# Substitutions in a nanobody directed at a bacterial SMI1/KNR4 family protein

The target was a bacterial protein of the SMI1/KNR4 family. Its site combined acidic helical surfaces with glycine-rich loops and a few strand residues.

Target sequence: MAPNDIATIESALGFFLPKSYVDVVTNYPAELANTEAPDFGLFDDPTLIIDANRTVRTDGYCGEPWPDQYVIIGENGCGDYYVVTKNATQFSVGFADHEAMECNPFASNLDEFVAKLIVEQNGG

Starting nanobody (VHH) sequence: EVQLVESGGGVVQPGGSLRLSCVASRIIVSDYNMAWYRQTPGNQRDWLATISRRGRTKYADSVKGRFTVSRDNAKNTVYLQMNSLRPEDTALYYCRDLRTGYWGQGTLVTVSS

Computed backbone of the complex, before any changes:
């Protein structure tokens, strides 16, 4: 993803993306690029990122308002989202369950998140 | 309001094939991740397959290689092609719009000799 794509996303959403997230998606992991991960893991497309983050803020998620602190970075293909937190100085990846509207820990950082996705693609 | 209407269910012998359809109204299926689930009596709905907005597909291990999800954007319809059907595939089959969470009413598939 190019730096110009980041500016497009931030303009469309009206907030800045976390720096560590920007660093990962602008250097999108080669191990994920030709797998299912861009659709069912870590989004690589500005349109997918914009649409997912806008939709939950406009329509809510599972009948509830979306907590504004959470930024959607991907999905699992079963209706759940992977999220990061705006403005966090330390960075974990959460898992938003579409049934309970709870954010559960998924990975301690983006490197661990990517590593988990690589294992999933290779084992799956 | 959004409506999802499943059809194409029926009775089929083991080894047979069926094609399920999910016709959507008031949403555009290519704007959403769309999924198929199935449910047997007394159990929760099990996820089977998803087609993403970009057309990529993902399958549960139990159906991988036998089921294919697809869509026809001109007809606003999502399909589930089910091949090599087994008695354990007998269930009520649902489609679902994963972003908004809408379900269809279901279509019954019975696999029996």

All structures and binding effects described here were predicted, and none was measured. Residues are numbered sequentially along each chain, not by an antibody scheme.

In the starting model, the binder's CDR2 lay against target D39 and F40, with binder R54 and R56 both forming salt bridges to D39. Binder N33 in CDR1 hydrogen-bonded to target E75, and framework residues Y37 and W47 met target C78. Each step was made on, and compared with, the best design so far, called the template.

## Step 1: R96Q

R96Q probably impaired binding. In the template, this CDR3 arginine only grazed target H98. The glutamine variant could not be placed reliably on the target, and so marginal a contact did not explain the decline.

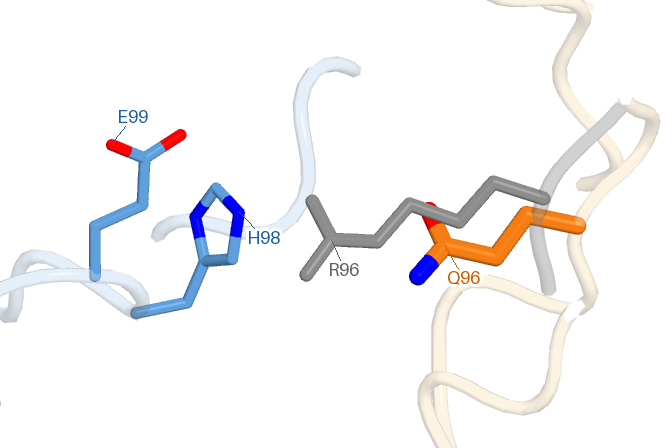
R96Q near target H98 and E99, with the old side chain in gray, the new one in orange and target residues in blue. Dashes in these pictures mark polar contacts in a single prediction; the text counts only contacts that most of the models share.

## Step 2: Y32R+R99W

The Y32R+R99W variant was predicted to bind far more strongly than the template. In CDR3, R99 had only skimmed the target, whereas W99 packed against target L48, D51, A52 and T55, hydrogen-bonded to E75 and bonded through its backbone to Y81. In CDR1, Y32 had lacked a steady contact, and R32 just reached target T55.

The broad indole ring and its NH donor plausibly suited this helical face, although neither substitution was tested alone. Both were carried forward.

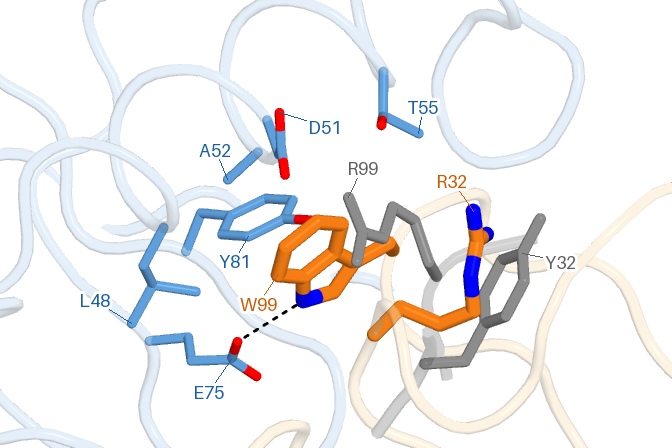
Y32R+R99W with target L48, D51, A52, T55, E75 and Y81.

## Step 3: T100L

For T100L, the computed change in binding was a large decrease. T100 in CDR3 had rested on target D59 and shared a backbone-to-backbone hydrogen bond with target C62. Leucine touched target T55 and D59 but lost that bond, suggesting that extra hydrophobic contact could not replace the main-chain pairing.

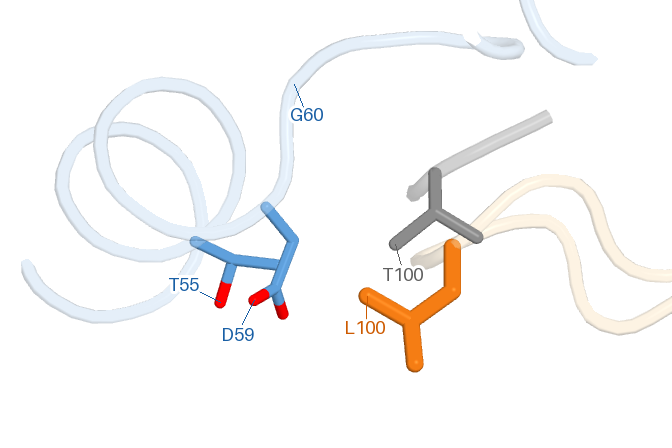
T100L beside target T55, D59 and G60.

## Step 4: R96G

The predicted binding outlook for R96G was strongly negative. Binder R96 lay against target H98 in this template, while glycine made no lasting contact, and the bond from binder S52 to target D39 also disappeared. Removing the side chain may have loosened the base of CDR3.

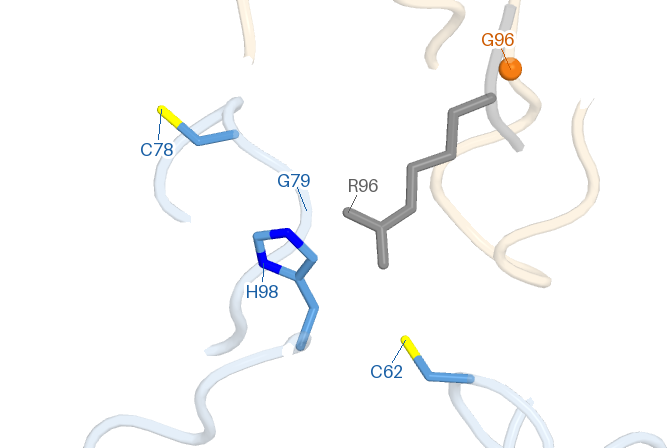
R96G with target C62, C78, G79 and H98.

## Step 5: L98M

Calculations indicated that L98M strongly disfavored complex formation. L98 in CDR3 had sat against target G79, but the methionine variant yielded no dependable bound arrangement. Branched leucine may fit this glycine-rich loop better than a longer, more flexible side chain.

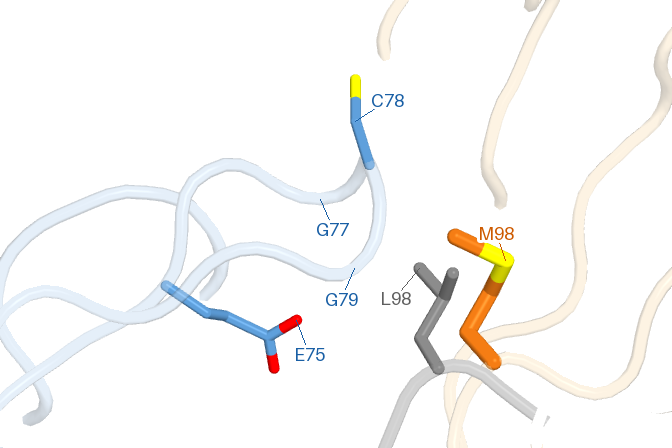
L98M near target E75, G77, C78 and G79.

## Step 6: T50S

The expected effect of T50S was stronger binding. Serine at this CDR2 position retained threonine's contact with target F40 and its hydrogen bond to the backbone of target G77, but no longer packed against G77. Losing the methyl group perhaps eased a tight fit, though no new contact accounted for the gain. T50S joined the template.

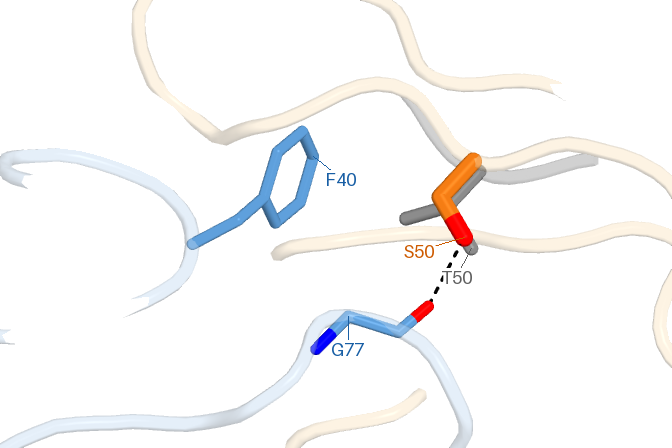
T50S with target F40 and G77.

## Step 7: W99F+Y102W

W99F+Y102W probably made no difference to binding in the model. F99 preserved the packing on target L48, D51, A52 and T55 and the backbone bond to Y81, but could not hydrogen-bond to E75. Also in CDR3, Y102 had bonded to the backbone of target D59, whereas W102 found no stable partner.

Unless the two effects offset each other, aromatic packing seemed to matter more than either lost bond. The template kept W99 and Y102.

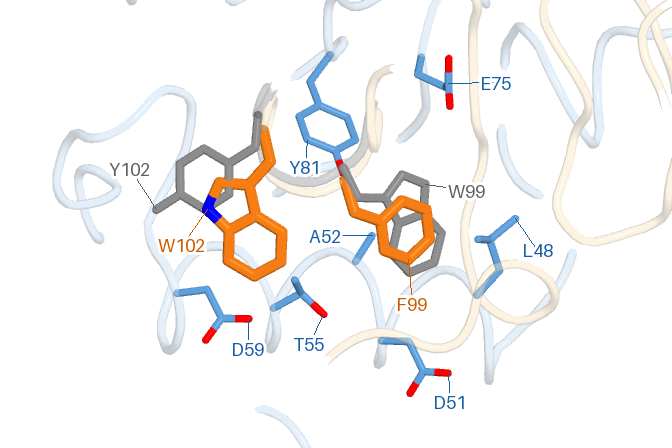
W99F+Y102W with target L48, D51, A52, T55, D59, E75 and Y81.

## Step 8: S52G+G101F

Modelled binding of the S52G+G101F variant was far weaker than that of the template. S52 in CDR2 had hydrogen-bonded to target D39 and nestled against D39 and F40, which glycine hardly reached. In CDR3, G101 had brushed target Y61 and C62, and F101 pressed on C62 and H98, but binder T100 lost its backbone bond to C62. Either substitution could have been responsible.

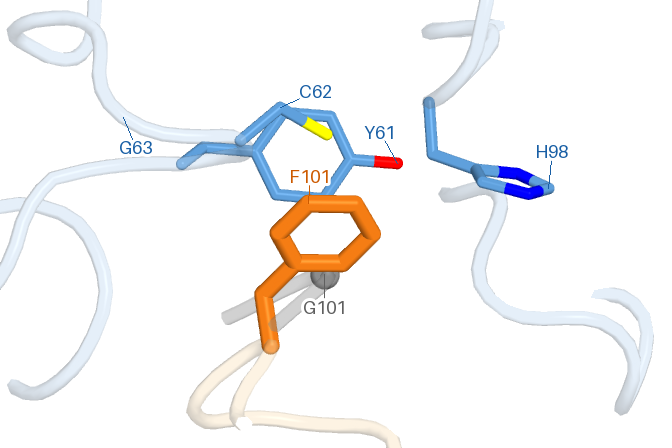
G101F near target Y61, C62, G63 and H98.

## Step 9: S52V

S52V produced a large decrease in predicted binding. Valine still contacted target D39 and F40 but had no hydroxyl to bond with the D39 carboxylate. Binder S50 and R54 also lost their packing against F40 and D39, respectively. Together with the glycine variant, this pointed to a need for a small hydrogen-bond donor here.

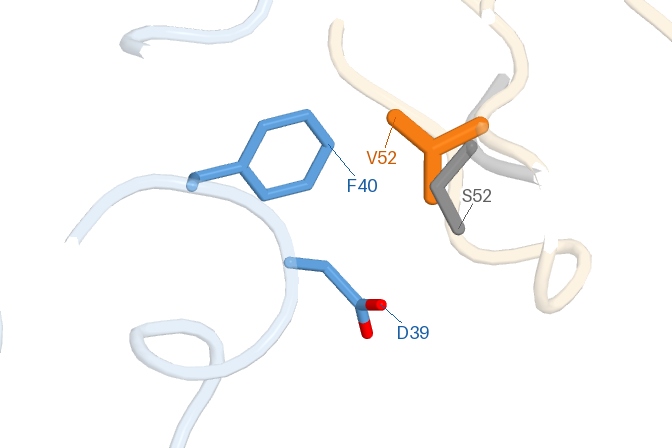
S52V beside target D39 and F40.

## Step 10: T100F

For T100F, the computed outlook for binding was very unfavorable. Like leucine, phenylalanine lay against target T55 and D59 and gave up the backbone pairing with target C62. Binder Y102 also lost its bond to D59. Both bulky replacements thus appeared to shift the CDR3 main chain away from its partner.

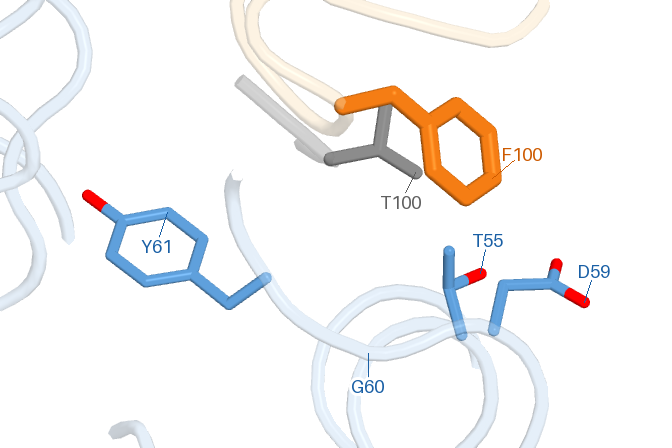
T100F with target T55, D59, G60 and Y61.

## Step 11: R56F

According to the calculations, R56F made complex formation much less favorable. R56 in CDR2 had formed a salt bridge with target D39, bonded to the T35 backbone and lain along E36, D39 and F40. Phenylalanine offered only packing against T35 and E36. Despite new contacts elsewhere, a neutral ring seemed a poor exchange for a positive charge on this acidic patch.

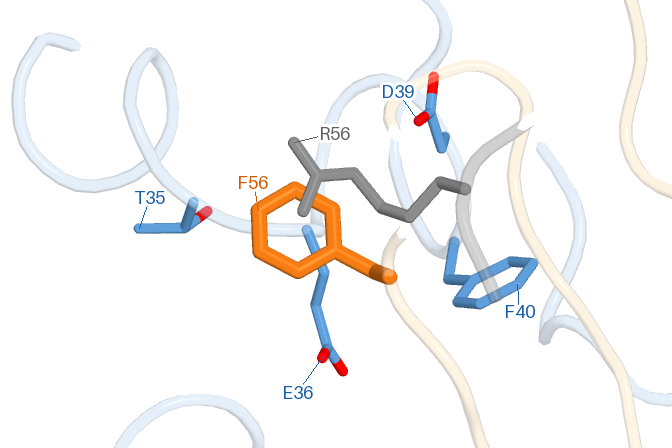
R56F with target T35, E36, D39 and F40.

## Step 12: L98F

The predicted effect of L98F was much weaker binding. Leucine had contacted target G77 in this template, while phenylalanine reached target Y61, E75, G79, D80 and Y81 and made a backbone bond to Y81. However, the hydrogen bonds from binder W99 to target E75 and from binder T100 to target C62 were lost. The ring may have gained its contacts by displacing its neighbors.

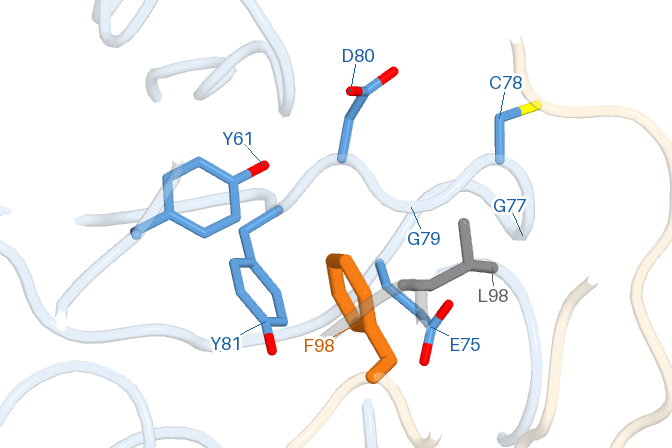
L98F among target Y61, E75, G77, G79, D80 and Y81.

## Step 13: W99R+G101Y

W99R+G101Y was predicted to impair binding severely. R99 formed a salt bridge with target D51 but lacked tryptophan's contacts with L48, A52, T55, E75 and Y81. Y101 leaned on target C62, which glycine had only brushed. Loss of the aromatic ring at binder position 99 was a plausible cause, but added bulk at 101 could also have contributed.

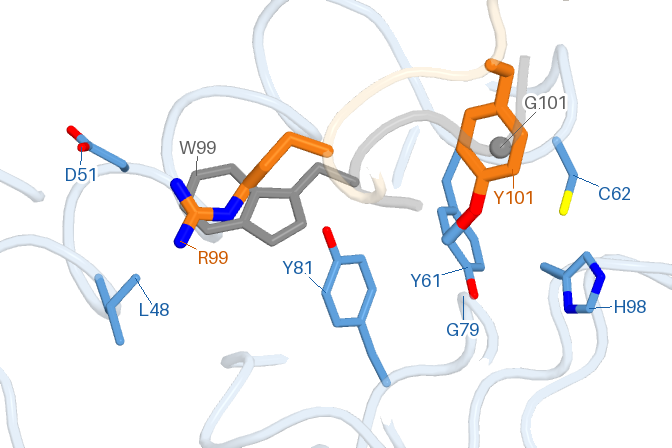
W99R+G101Y with target L48, D51, Y61, C62, Y81 and H98.

## Step 14: S50F

The S50F variant's computed binding fell far below that of the template. Serine had touched target F40 and bonded to the backbone of target G77, whereas no trustworthy complex emerged with phenylalanine. Since serine had also outperformed threonine, the space was probably too narrow for a ring, which also lacked the hydroxyl.

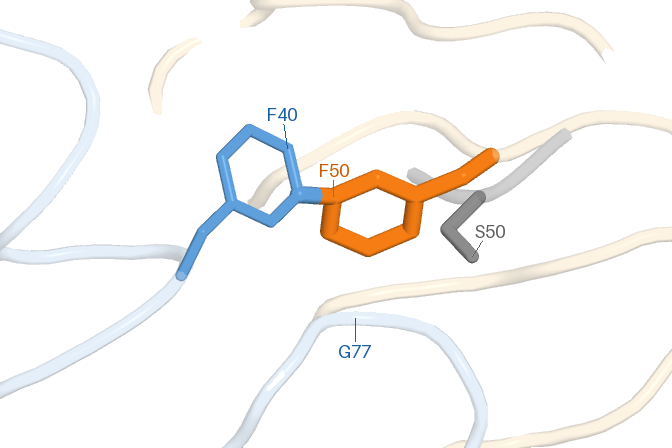
S50F beside target F40 and G77.

## Step 15: R54Y+W99R

The modelled change for R54Y+W99R was a steep drop in binding. Binder R54 in CDR2 had formed salt bridges with target D39 and D44 and bonded to the P38 backbone, while W99 had covered the target helix from L48 to T55. The variant's placement was too uncertain to assign new contacts. Two apparent anchors were removed together, so their costs could not be separated.

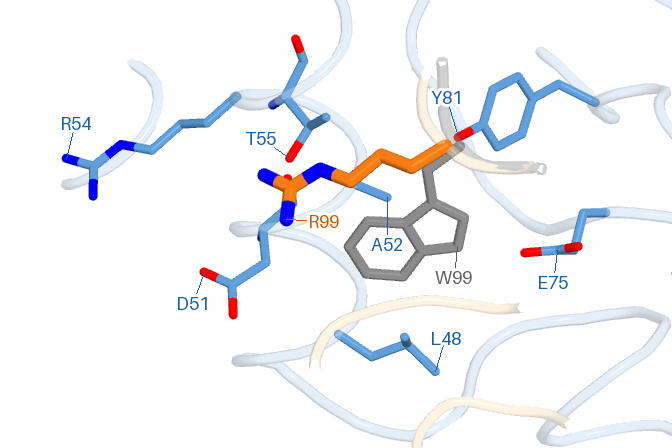
W99R, with the variant laid onto the template's pose, near target L48, D51, A52, T55, E75 and Y81.

## Step 16: R54N

R54N had a negative predicted outlook for binding. Asparagine still touched target D39 and hydrogen-bonded to it, but lost the salt bridges to D39 and D44 and the bond to P38. Binder S52 also lost its bond to D39. Polarity alone apparently could not replace arginine's charge and reach.

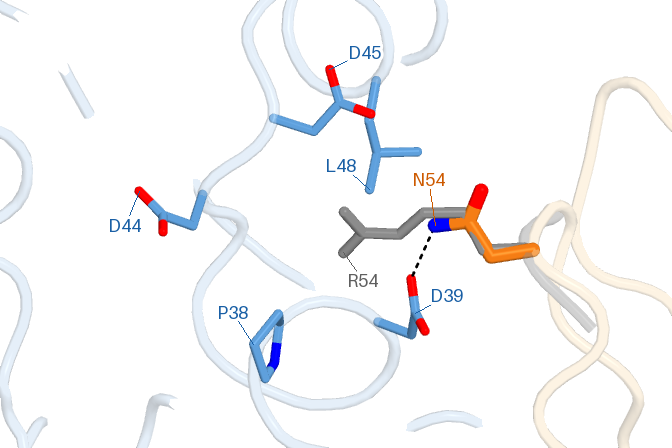
R54N with target P38, D39, D44, D45 and L48.

## Step 17: N33T

The expected result of N33T was that binding became stronger. Like asparagine, threonine packed against target E75 and hydrogen-bonded to it. The gains lay elsewhere, as binder R54, L98 and W99 added packing on target P38, G79 and Y81, respectively. The compact, branched side chain may have let the surrounding loops settle closer. N33T was carried forward.

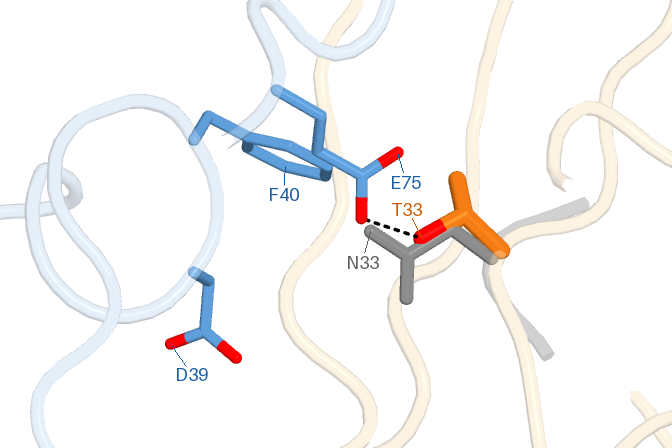
N33T near target D39, F40 and E75.

## The final design: Y32R+N33T+T50S+R99W

The best design overall carried Y32R+N33T+T50S+R99W. It was predicted to bind far better than the starting nanobody, and its interface was modelled with confidence.

Final sequence: EVQLVESGGGVVQPGGSLRLSCVASRIIVSDRTMAWYRQTPGNQRDWLASISRRGRTKYADSVKGRFTVSRDNAKNTVYLQMNSLRPEDTALYYCRDLWTGYWGQGTLVTVSS

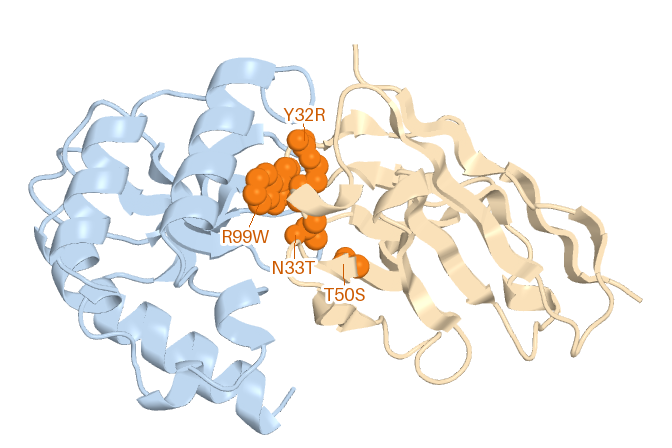
The whole final complex, with the target in pale blue, the binder in pale orange and side chains that differ from the start as orange spheres.

## What this target wants from a binder

The predictions favored an aromatic side chain at binder position 99, lying across target L48, D51, A52 and T55. Tryptophan served, and phenylalanine appeared tolerated, although this position was only ever changed alongside another. The acidic patch around target D39 favored arginines at binder positions 54 and 56, with serine donating a hydrogen bond from 52. Small hydroxyl residues also suited positions 50 and 33, with serine facing target G77 and threonine facing target E75.

In the rest of CDR3, the predictions favored keeping R96, L98 and T100, the last paired through its backbone with target C62. They argued against bulky residues at 50 and 100, methionine or phenylalanine at 98, loss of the hydroxyl at 52, and neutral replacements for R54, R56 or R96. Aromatic residues at 101 were also suspect, though tested only in pairs. Added packing generally failed to improve predicted binding when it cost an existing salt bridge or backbone hydrogen bond.